# Designing a minibinder against a beta-lactamase hydrolase-like protein

The target was the beta-lactamase hydrolase-like protein phosphatase-like domain-containing protein, possibly a single domain of it.

Target sequence: MFRTLDDGLLVSPQITTADVAEAARLGVKLIINNRPEGEEPGQPSGDEIAAAAAGHGIAYVAIPVTHAGFSMPQLDATIDAIAAAQGPILAYCRSGTRSTLLWALARAKQGDAPDDLAGKAAEAGYDLSPIRVMLDSLSAR

Starting binder sequence: QDQDQKLSDKEPHFIIIYLFALLVENDVKDPEAKKELKKFLKKYPEFKFFFDFFFDLLEKNKDDKEKLEEILESMAMYADFMLYAD

Structure prediction before any mutation:
Amino acid sequence: MFRTLDDGLLVSPQITTADVAEAARLGVKLIINNRPEGEEPGQPSGDEIAAAAAGHGIAYVAIPVTHAGFSMPQLDATIDAIAAAQGPILAYCRSGTRSTLLWALARAKQGDAPDDLAGKAAEAGYDLSPIRVMLDSLSAR
Amino acid sequence: QDQDQKLSDKEPHFIIIYLFALLVENDVKDPEAKKELKKFLKKYPEFKFFFDFFFDLLEKNKDDKEKLEEILESMAMYADFMLYAD
Repeated sequence: MFRTLDDGLLVSPQITTADVAEAARLGVKLIINNRPEGEEPGQPSGDEIAAAAAGHGIAYVAIPVTHAGFSMPQLDATIDAIAAAQGPILAYCRSGTRSTLLWALARAKQGDAPDDLAGKAAEAGYDLSPIRVMLDSLSAR
Repeated sequence: QDQDQKLSDKEPHFIIIYLFALLVENDVKDPEAKKELKKFLKKYPEFKFFFDFFFDLLEKNKDDKEKLEEILESMAMYADFMLYAD
């Protein structure tokens, strides 16, 4: 199930190739894969998702986030991917949590207010409290 | 010191929290704690953002004990969350 995180940005748990077809019907133009390869047995490969996306004219980028946390290159790549998107975006990981957190960090780095980011995440069902200190610091720059 | 007892048996997340707690206990300038963090980052370079962010935050607040404790709590919350995040 795709959840609206922001205007033109959906977040989801792990997607299948059927979900890519649904994303195409919804007008998605970019899929951001935030899930490292091989986290679980039977996990669809990034290459399989990328091939399905290409079949629908959807761009694909992998920006994997491990349990070690986030990095500035991941924030910068997310900023660049969002800026270059030709339309609505779908981001995914295992549950959508890491995708939501990375989006929030990227937007805070661009100056978005942490309270607004937290509100949008909460409406999508995600809690930003674990990264609030990072959001505050990045946004205040 | 807790590091001497069990560091080899713990997840990297718990190790870095422990080392930062030592920094706070011993004034953010403790050279031995900084040395151990440097060794940790060589072994776990994927924690560089965690280190850079929280170390900078601790340095900026080194004269404010209450703020240092709040930062440690936030760091522990973040590390625990990321350990189990999906």

All structures and effects on binding described here were computed, and none was measured.

## Round 1

The binder received E46I, F53W and A85N. E46 had rested on target A68, F53 had packed against V133, M134 and S137, and the backbone of A85 had hydrogen-bonded to H67. Predicted binding was much weaker than for the starting design. The model could not place the variant reliably, leaving the cause unclear.

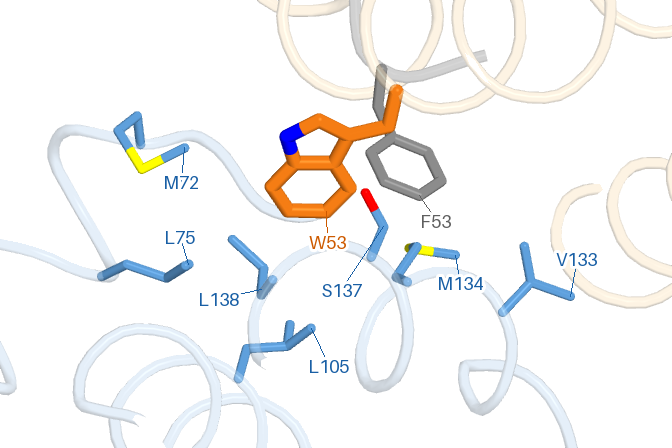
Binder F53W near target V133, M134 and S137, with the old side chain gray, the new one orange and target residues blue. Here and below, any dashes link polar atoms that lie close in one sampled model; a bond that most other predictions lack is treated as absent in the text.

## Round 2

F47I, F49L and D86E came together. F47 had touched target A68, and F49 had covered F70, S71, M72 and M134. D86 had formed a salt bridge with R94 and backbone hydrogen bonds with R94, S95 and R98.

The combination was expected to hurt. E86 kept those polar links, but I47 only grazed A68 and L49 lost M72, suggesting that the smaller side chains covered less surface.

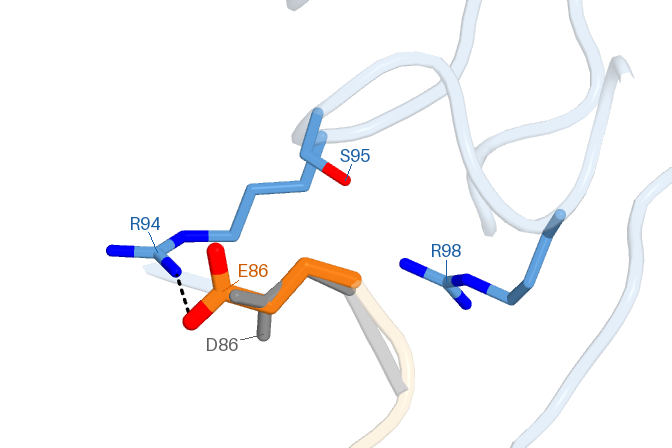
Binder D86E beside target R94, S95 and R98.

## Round 3

Y78N replaced a helix 4 tyrosine that hydrogen-bonded to the backbone of target F70 and packed against F70, I131 and M134. By the model, the variant was far less likely to bind. No dependable pose emerged; presumably a short amide could supply neither the ring's packing nor the hydroxyl's reach.

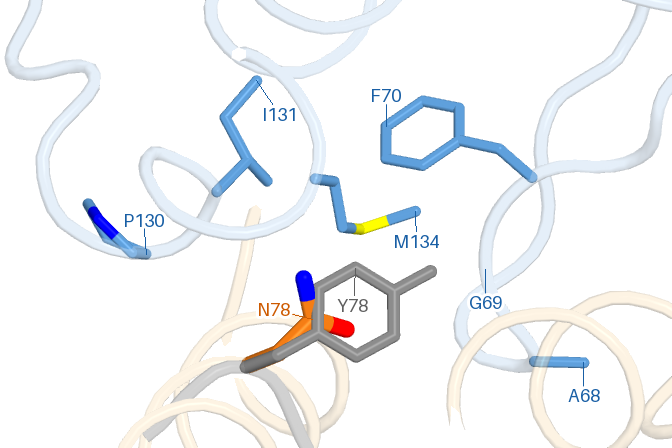
Binder Y78N with target F70, I131 and M134.

## Round 4

F49L, F53M and F81L each exchanged a binder phenylalanine. F49 and F53 had flanked target M134, while F81 had lain against T97, L101 and P130. Predicted binding was much weaker, and the variant's placement was uncertain. Removing so much aromatic surface at once may have been the problem.

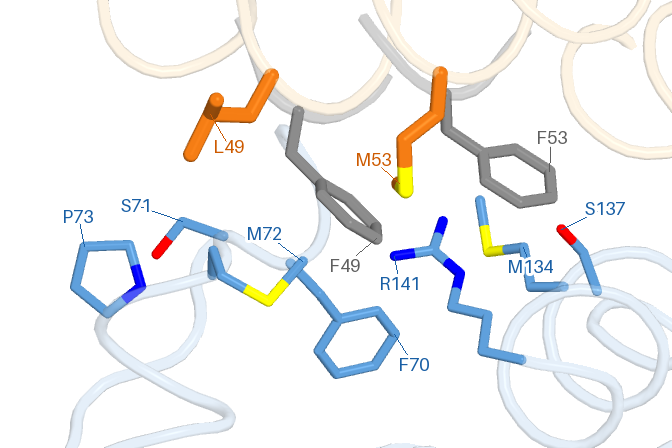
Binder F49L and F53M near target F70, M72, M134 and S137, with the variant overlaid on the earlier design's pose.

## Round 5

Y78Q altered the tyrosine that contacted target F70, I131 and M134. This substitution was expected to hurt. Q78 still reached I131 and M134 but lost both the packing and the hydrogen bond with F70. Its extra length may explain why it fared less badly than asparagine.

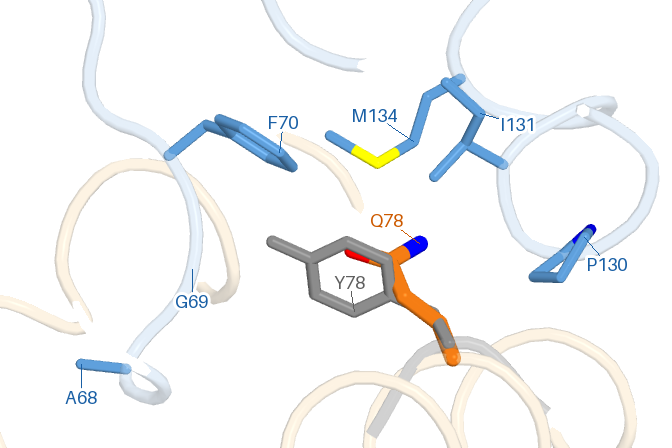
Binder Y78Q with target F70, I131 and M134.

## Round 6

F47K and A85Y changed the binder's ring on target A68 and the alanine whose backbone bonded to H67. The model made this variant less likely to bind.

K47 hydrogen-bonded to the backbone of A68, while Y85 merely brushed H67 and T97. New contacts appeared, including a salt bridge from binder D56 to target R141, but binder H13 and D86 lost hydrogen bonds to target H67 and R94. The binder may have shifted, giving up more than it gained.

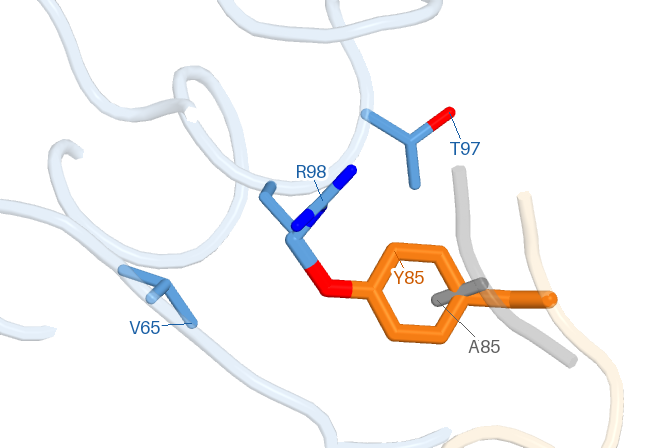
Binder A85Y near target V65, T97 and R98.

## Round 7

D9Q, M82F and D86L were applied to the starting design. D9 had no stable target contact, M82 had packed on G69 and F70, and D86 had made its polar links around R94. Predicted binding was stronger, and this variant became the running best.

Q9 still made no consistent contact. F82 added target V65 and H67 to its neighbors, and L86 packed on H67 and R98. Broader nonpolar coverage of the H67 loop probably outweighed the lost salt bridge and hydrogen bonds, although no substitution was tested alone.

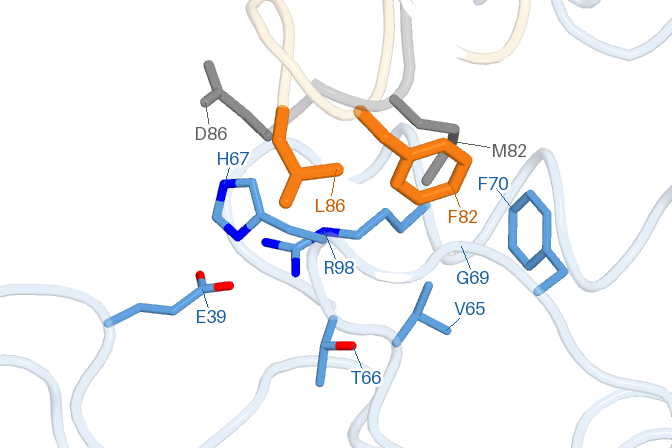
Binder M82F and D86L among target V65, H67, G69, F70 and R98.

## Round 8

Y78N was made in the new running best, where the tyrosine still engaged target F70, I131 and M134. The variant was far less likely to bind, by the model, and had no trustworthy pose. The substitutions carried forward apparently could not compensate for the missing ring.

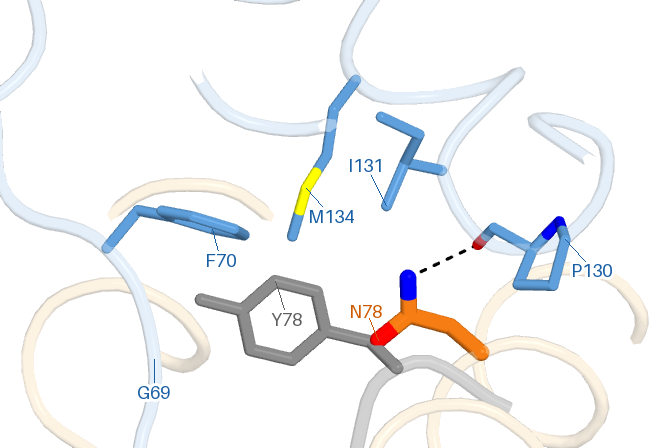
Binder Y78N near target G69, F70, I131 and M134.

## Round 9

The binder took F54Y and F82N. F54 had packed on target V133 and M134, and F82 on V65, H67, G69 and F70. The pair was expected to hurt considerably. Y54 retained only M134, and N82 scarcely met the H67 loop. Both changes added polarity where nonpolar rings had packed, a plausible source of the loss.

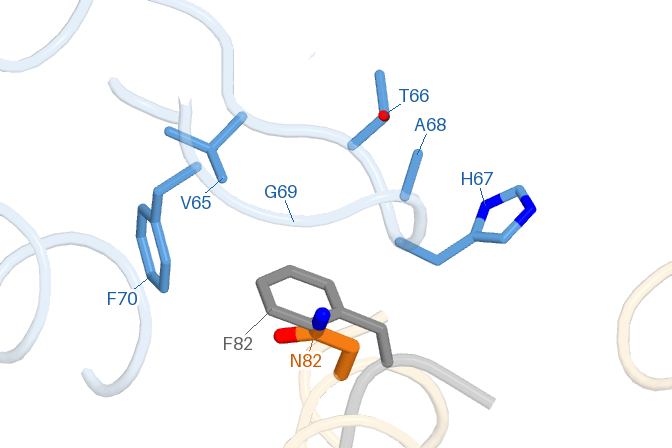
Binder F82N beside the target loop from V65 to F70.

## Round 10

D2Y and K6E changed helix 1 residues without stable target contacts, and F81W enlarged the ring lying on target T97, R98, L101 and P130. Predicted binding was far weaker.

Y2 and E6 gained no lasting contacts, W81 lost R98, and binder F54 left target V133. The larger indole may have disturbed the fit, though the helix 1 changes could also have contributed.

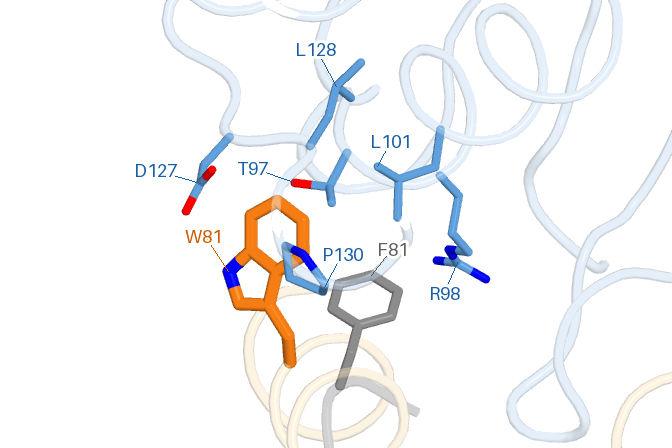
Binder F81W with target T97, R98, L101 and P130.

## Round 11

F47Y, S74D and F82M were combined. F47 had touched target A68, S74 had touched V133, and F82 had spanned the loop from V65 to F70. The set was expected to hurt.

Y47 and D74 kept their partners. M82 gained a backbone hydrogen bond to H67 but lost V65 and F70. Reduced loop coverage, or the new charge beside nonpolar V133, could account for the result.

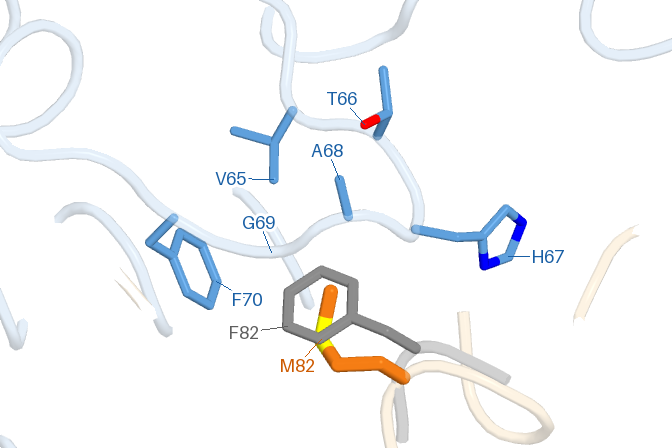
Binder F82M near target V65, H67, G69 and F70.

## Round 12

F53I replaced the ring on target V133, M134 and S137, and L86M replaced the terminal leucine on H67 and R98. By the model, the variant was more likely to bind, so both substitutions entered the running best.

I53 exchanged V133 for L138, which binder F49 now reached too. M86 added target T66 and bonded through its backbone to R94. Isoleucine may have let helix 3 settle toward L138, while flexible methionine may have followed the loop more closely.

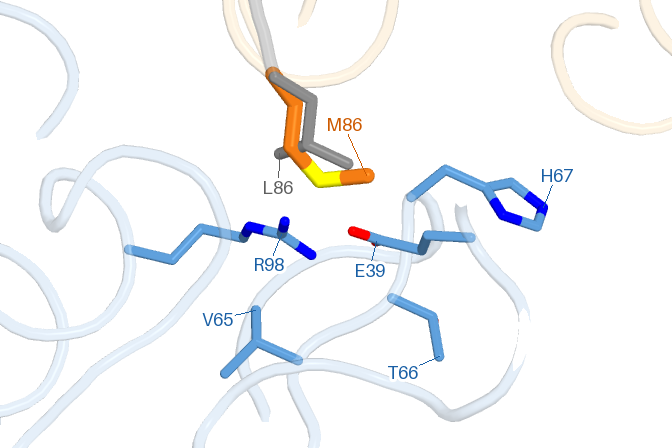
Binder L86M with target T66, H67 and R98.

## Round 13

Next came Q9E, F49L and M77N. By now Q9 rested on target H67, F49 covered F70, S71, M72, L75, M134 and L138, and M77 lay on S129 and P130. Predicted binding was much weaker.

E9 hardly reached H67, L49 lost M72 and L138, and N77 had no stable partner. Other binder contacts also disappeared, suggesting a general loosening of the interface.

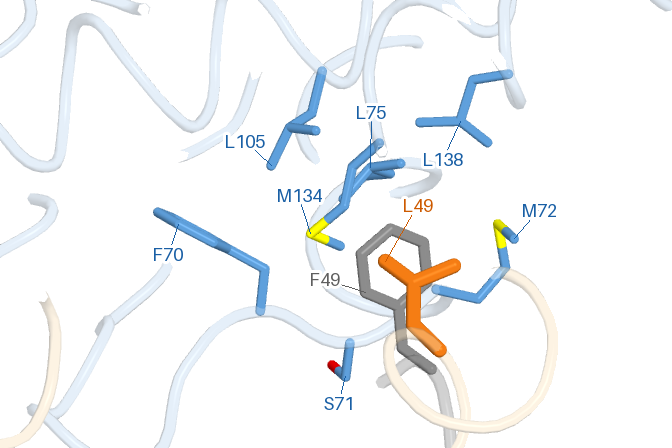
Binder F49L among target F70, M72, L75, M134 and L138.

## Round 14

Q9N shortened the side chain on target H67, and M77F replaced the methionine on S129 and P130. The model made this variant far less likely to bind.

N9 lost H67. F77 kept its partners, but binder F81 lost target T97 and R98, and binder F54 lost M134. Despite some new contacts elsewhere, the rigid ring may have displaced neighboring packing.

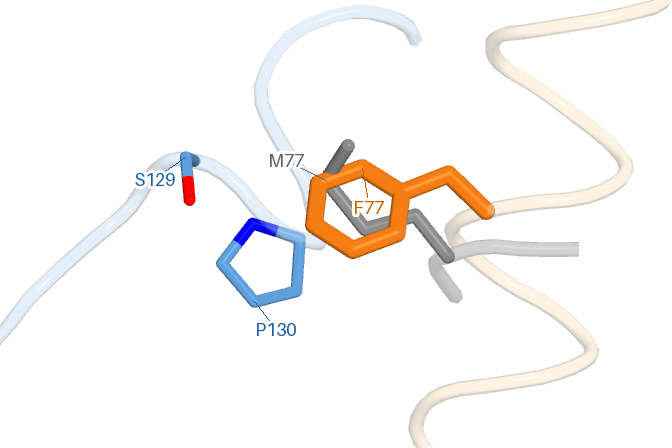
Binder M77F beside target S129 and P130.

## Round 15

Q9T, E46K and A85Y altered binder residues that, respectively, packed on target H67, packed on A68 and grazed R94. Together they were expected to hurt substantially.

K46 and Y85 contacted much what their predecessors had. T9 lost H67, however, and binder H13 lost its hydrogen bond to that residue's backbone. A weaker hold by helix 1 was one possible explanation.

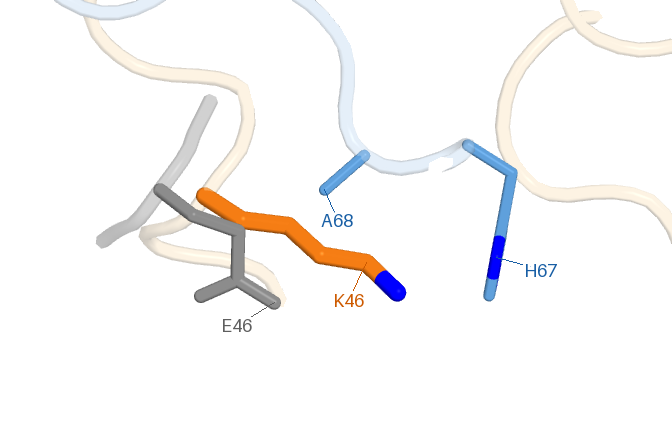
Binder E46K near target H67 and A68.

## Round 16

F50T changed a helix 3 phenylalanine that only brushed target M134. Predicted binding was stronger, and the variant became the running best. T50 packed against M134, while binder E46 left target A68. The compact threonine perhaps fitted where the ring had been awkward, though these small contact changes did not fully explain the gain.

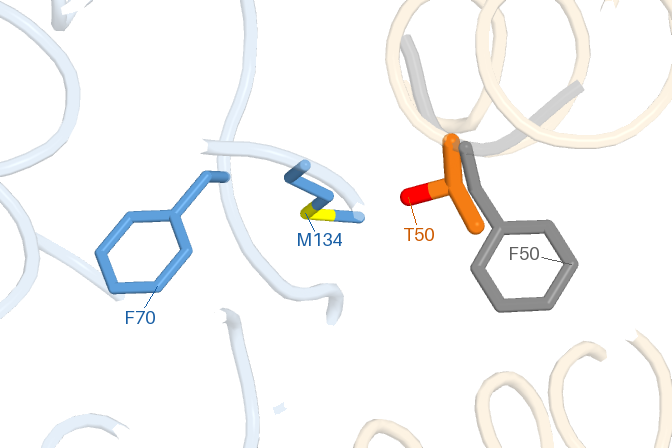
Binder F50T with target F70 and M134.

## Round 17

Y78N was introduced into this running best, whose tyrosine retained its contacts with target F70, I131 and M134. The substitution was expected to hurt greatly.

N78 hydrogen-bonded to the backbone of P130 and touched M134, but lost F70 and I131. Binder F54 and M77 also lost contacts. A replacement hydrogen bond seemingly could not make up for the tyrosine's packing.

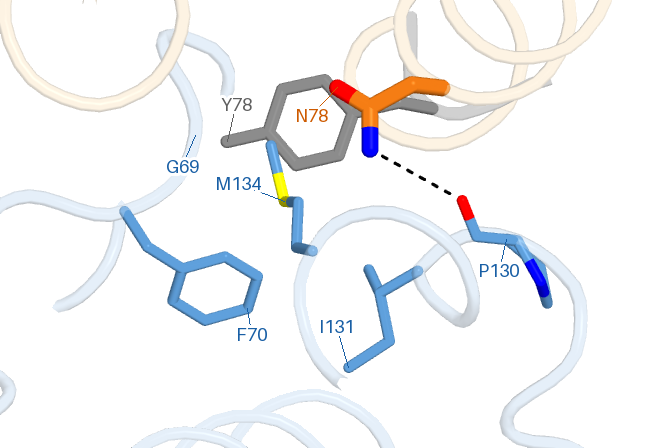
Binder Y78N among target F70, P130, I131 and M134.

## The resulting design

The best design overall came from round 16 and carried D9Q, F50T, F53I, M82F and D86M relative to the start. Its predicted binding was far stronger, and its interface was modelled with confidence.

Final binder sequence: QDQDQKLSQKEPHFIIIYLFALLVENDVKDPEAKKELKKFLKKYPEFKFTFDIFFDLLEKNKDDKEKLEEILESMAMYADFFLYAM

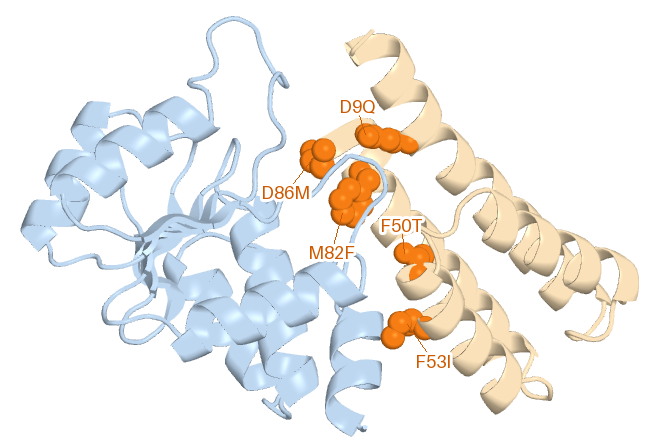
The whole final complex, with the target pale blue, the binder pale orange and side chains that differ from the start as orange spheres.

## What this target wants from a binder

The predictions favored largely nonpolar packing by binder helices 3 and 4 across target F70, P130 and M134. The clearest preference was for binder Y78, which combined an aromatic ring with a hydrogen bond to the target's F70 backbone. Phenylalanine was favored at binder positions 49, 54, 81 and 82, although that evidence came from combined substitutions.

Larger side chains were not always preferred. Near target M134, the predictions favored threonine at binder position 50, and isoleucine at 53 when accompanied by M86. Methionine suited positions 77 and 86, and the best design managed without the original salt bridge to target R94. Binder Q9 and H13 helped hold target H67.

The changes most clearly to avoid were asparagine or glutamine at binder position 78. Predicted binding was also weaker in combinations that shrank F49 or F82, shortened Q9, or put bulky rings at 77 or 85 or tryptophan at 53 or 81.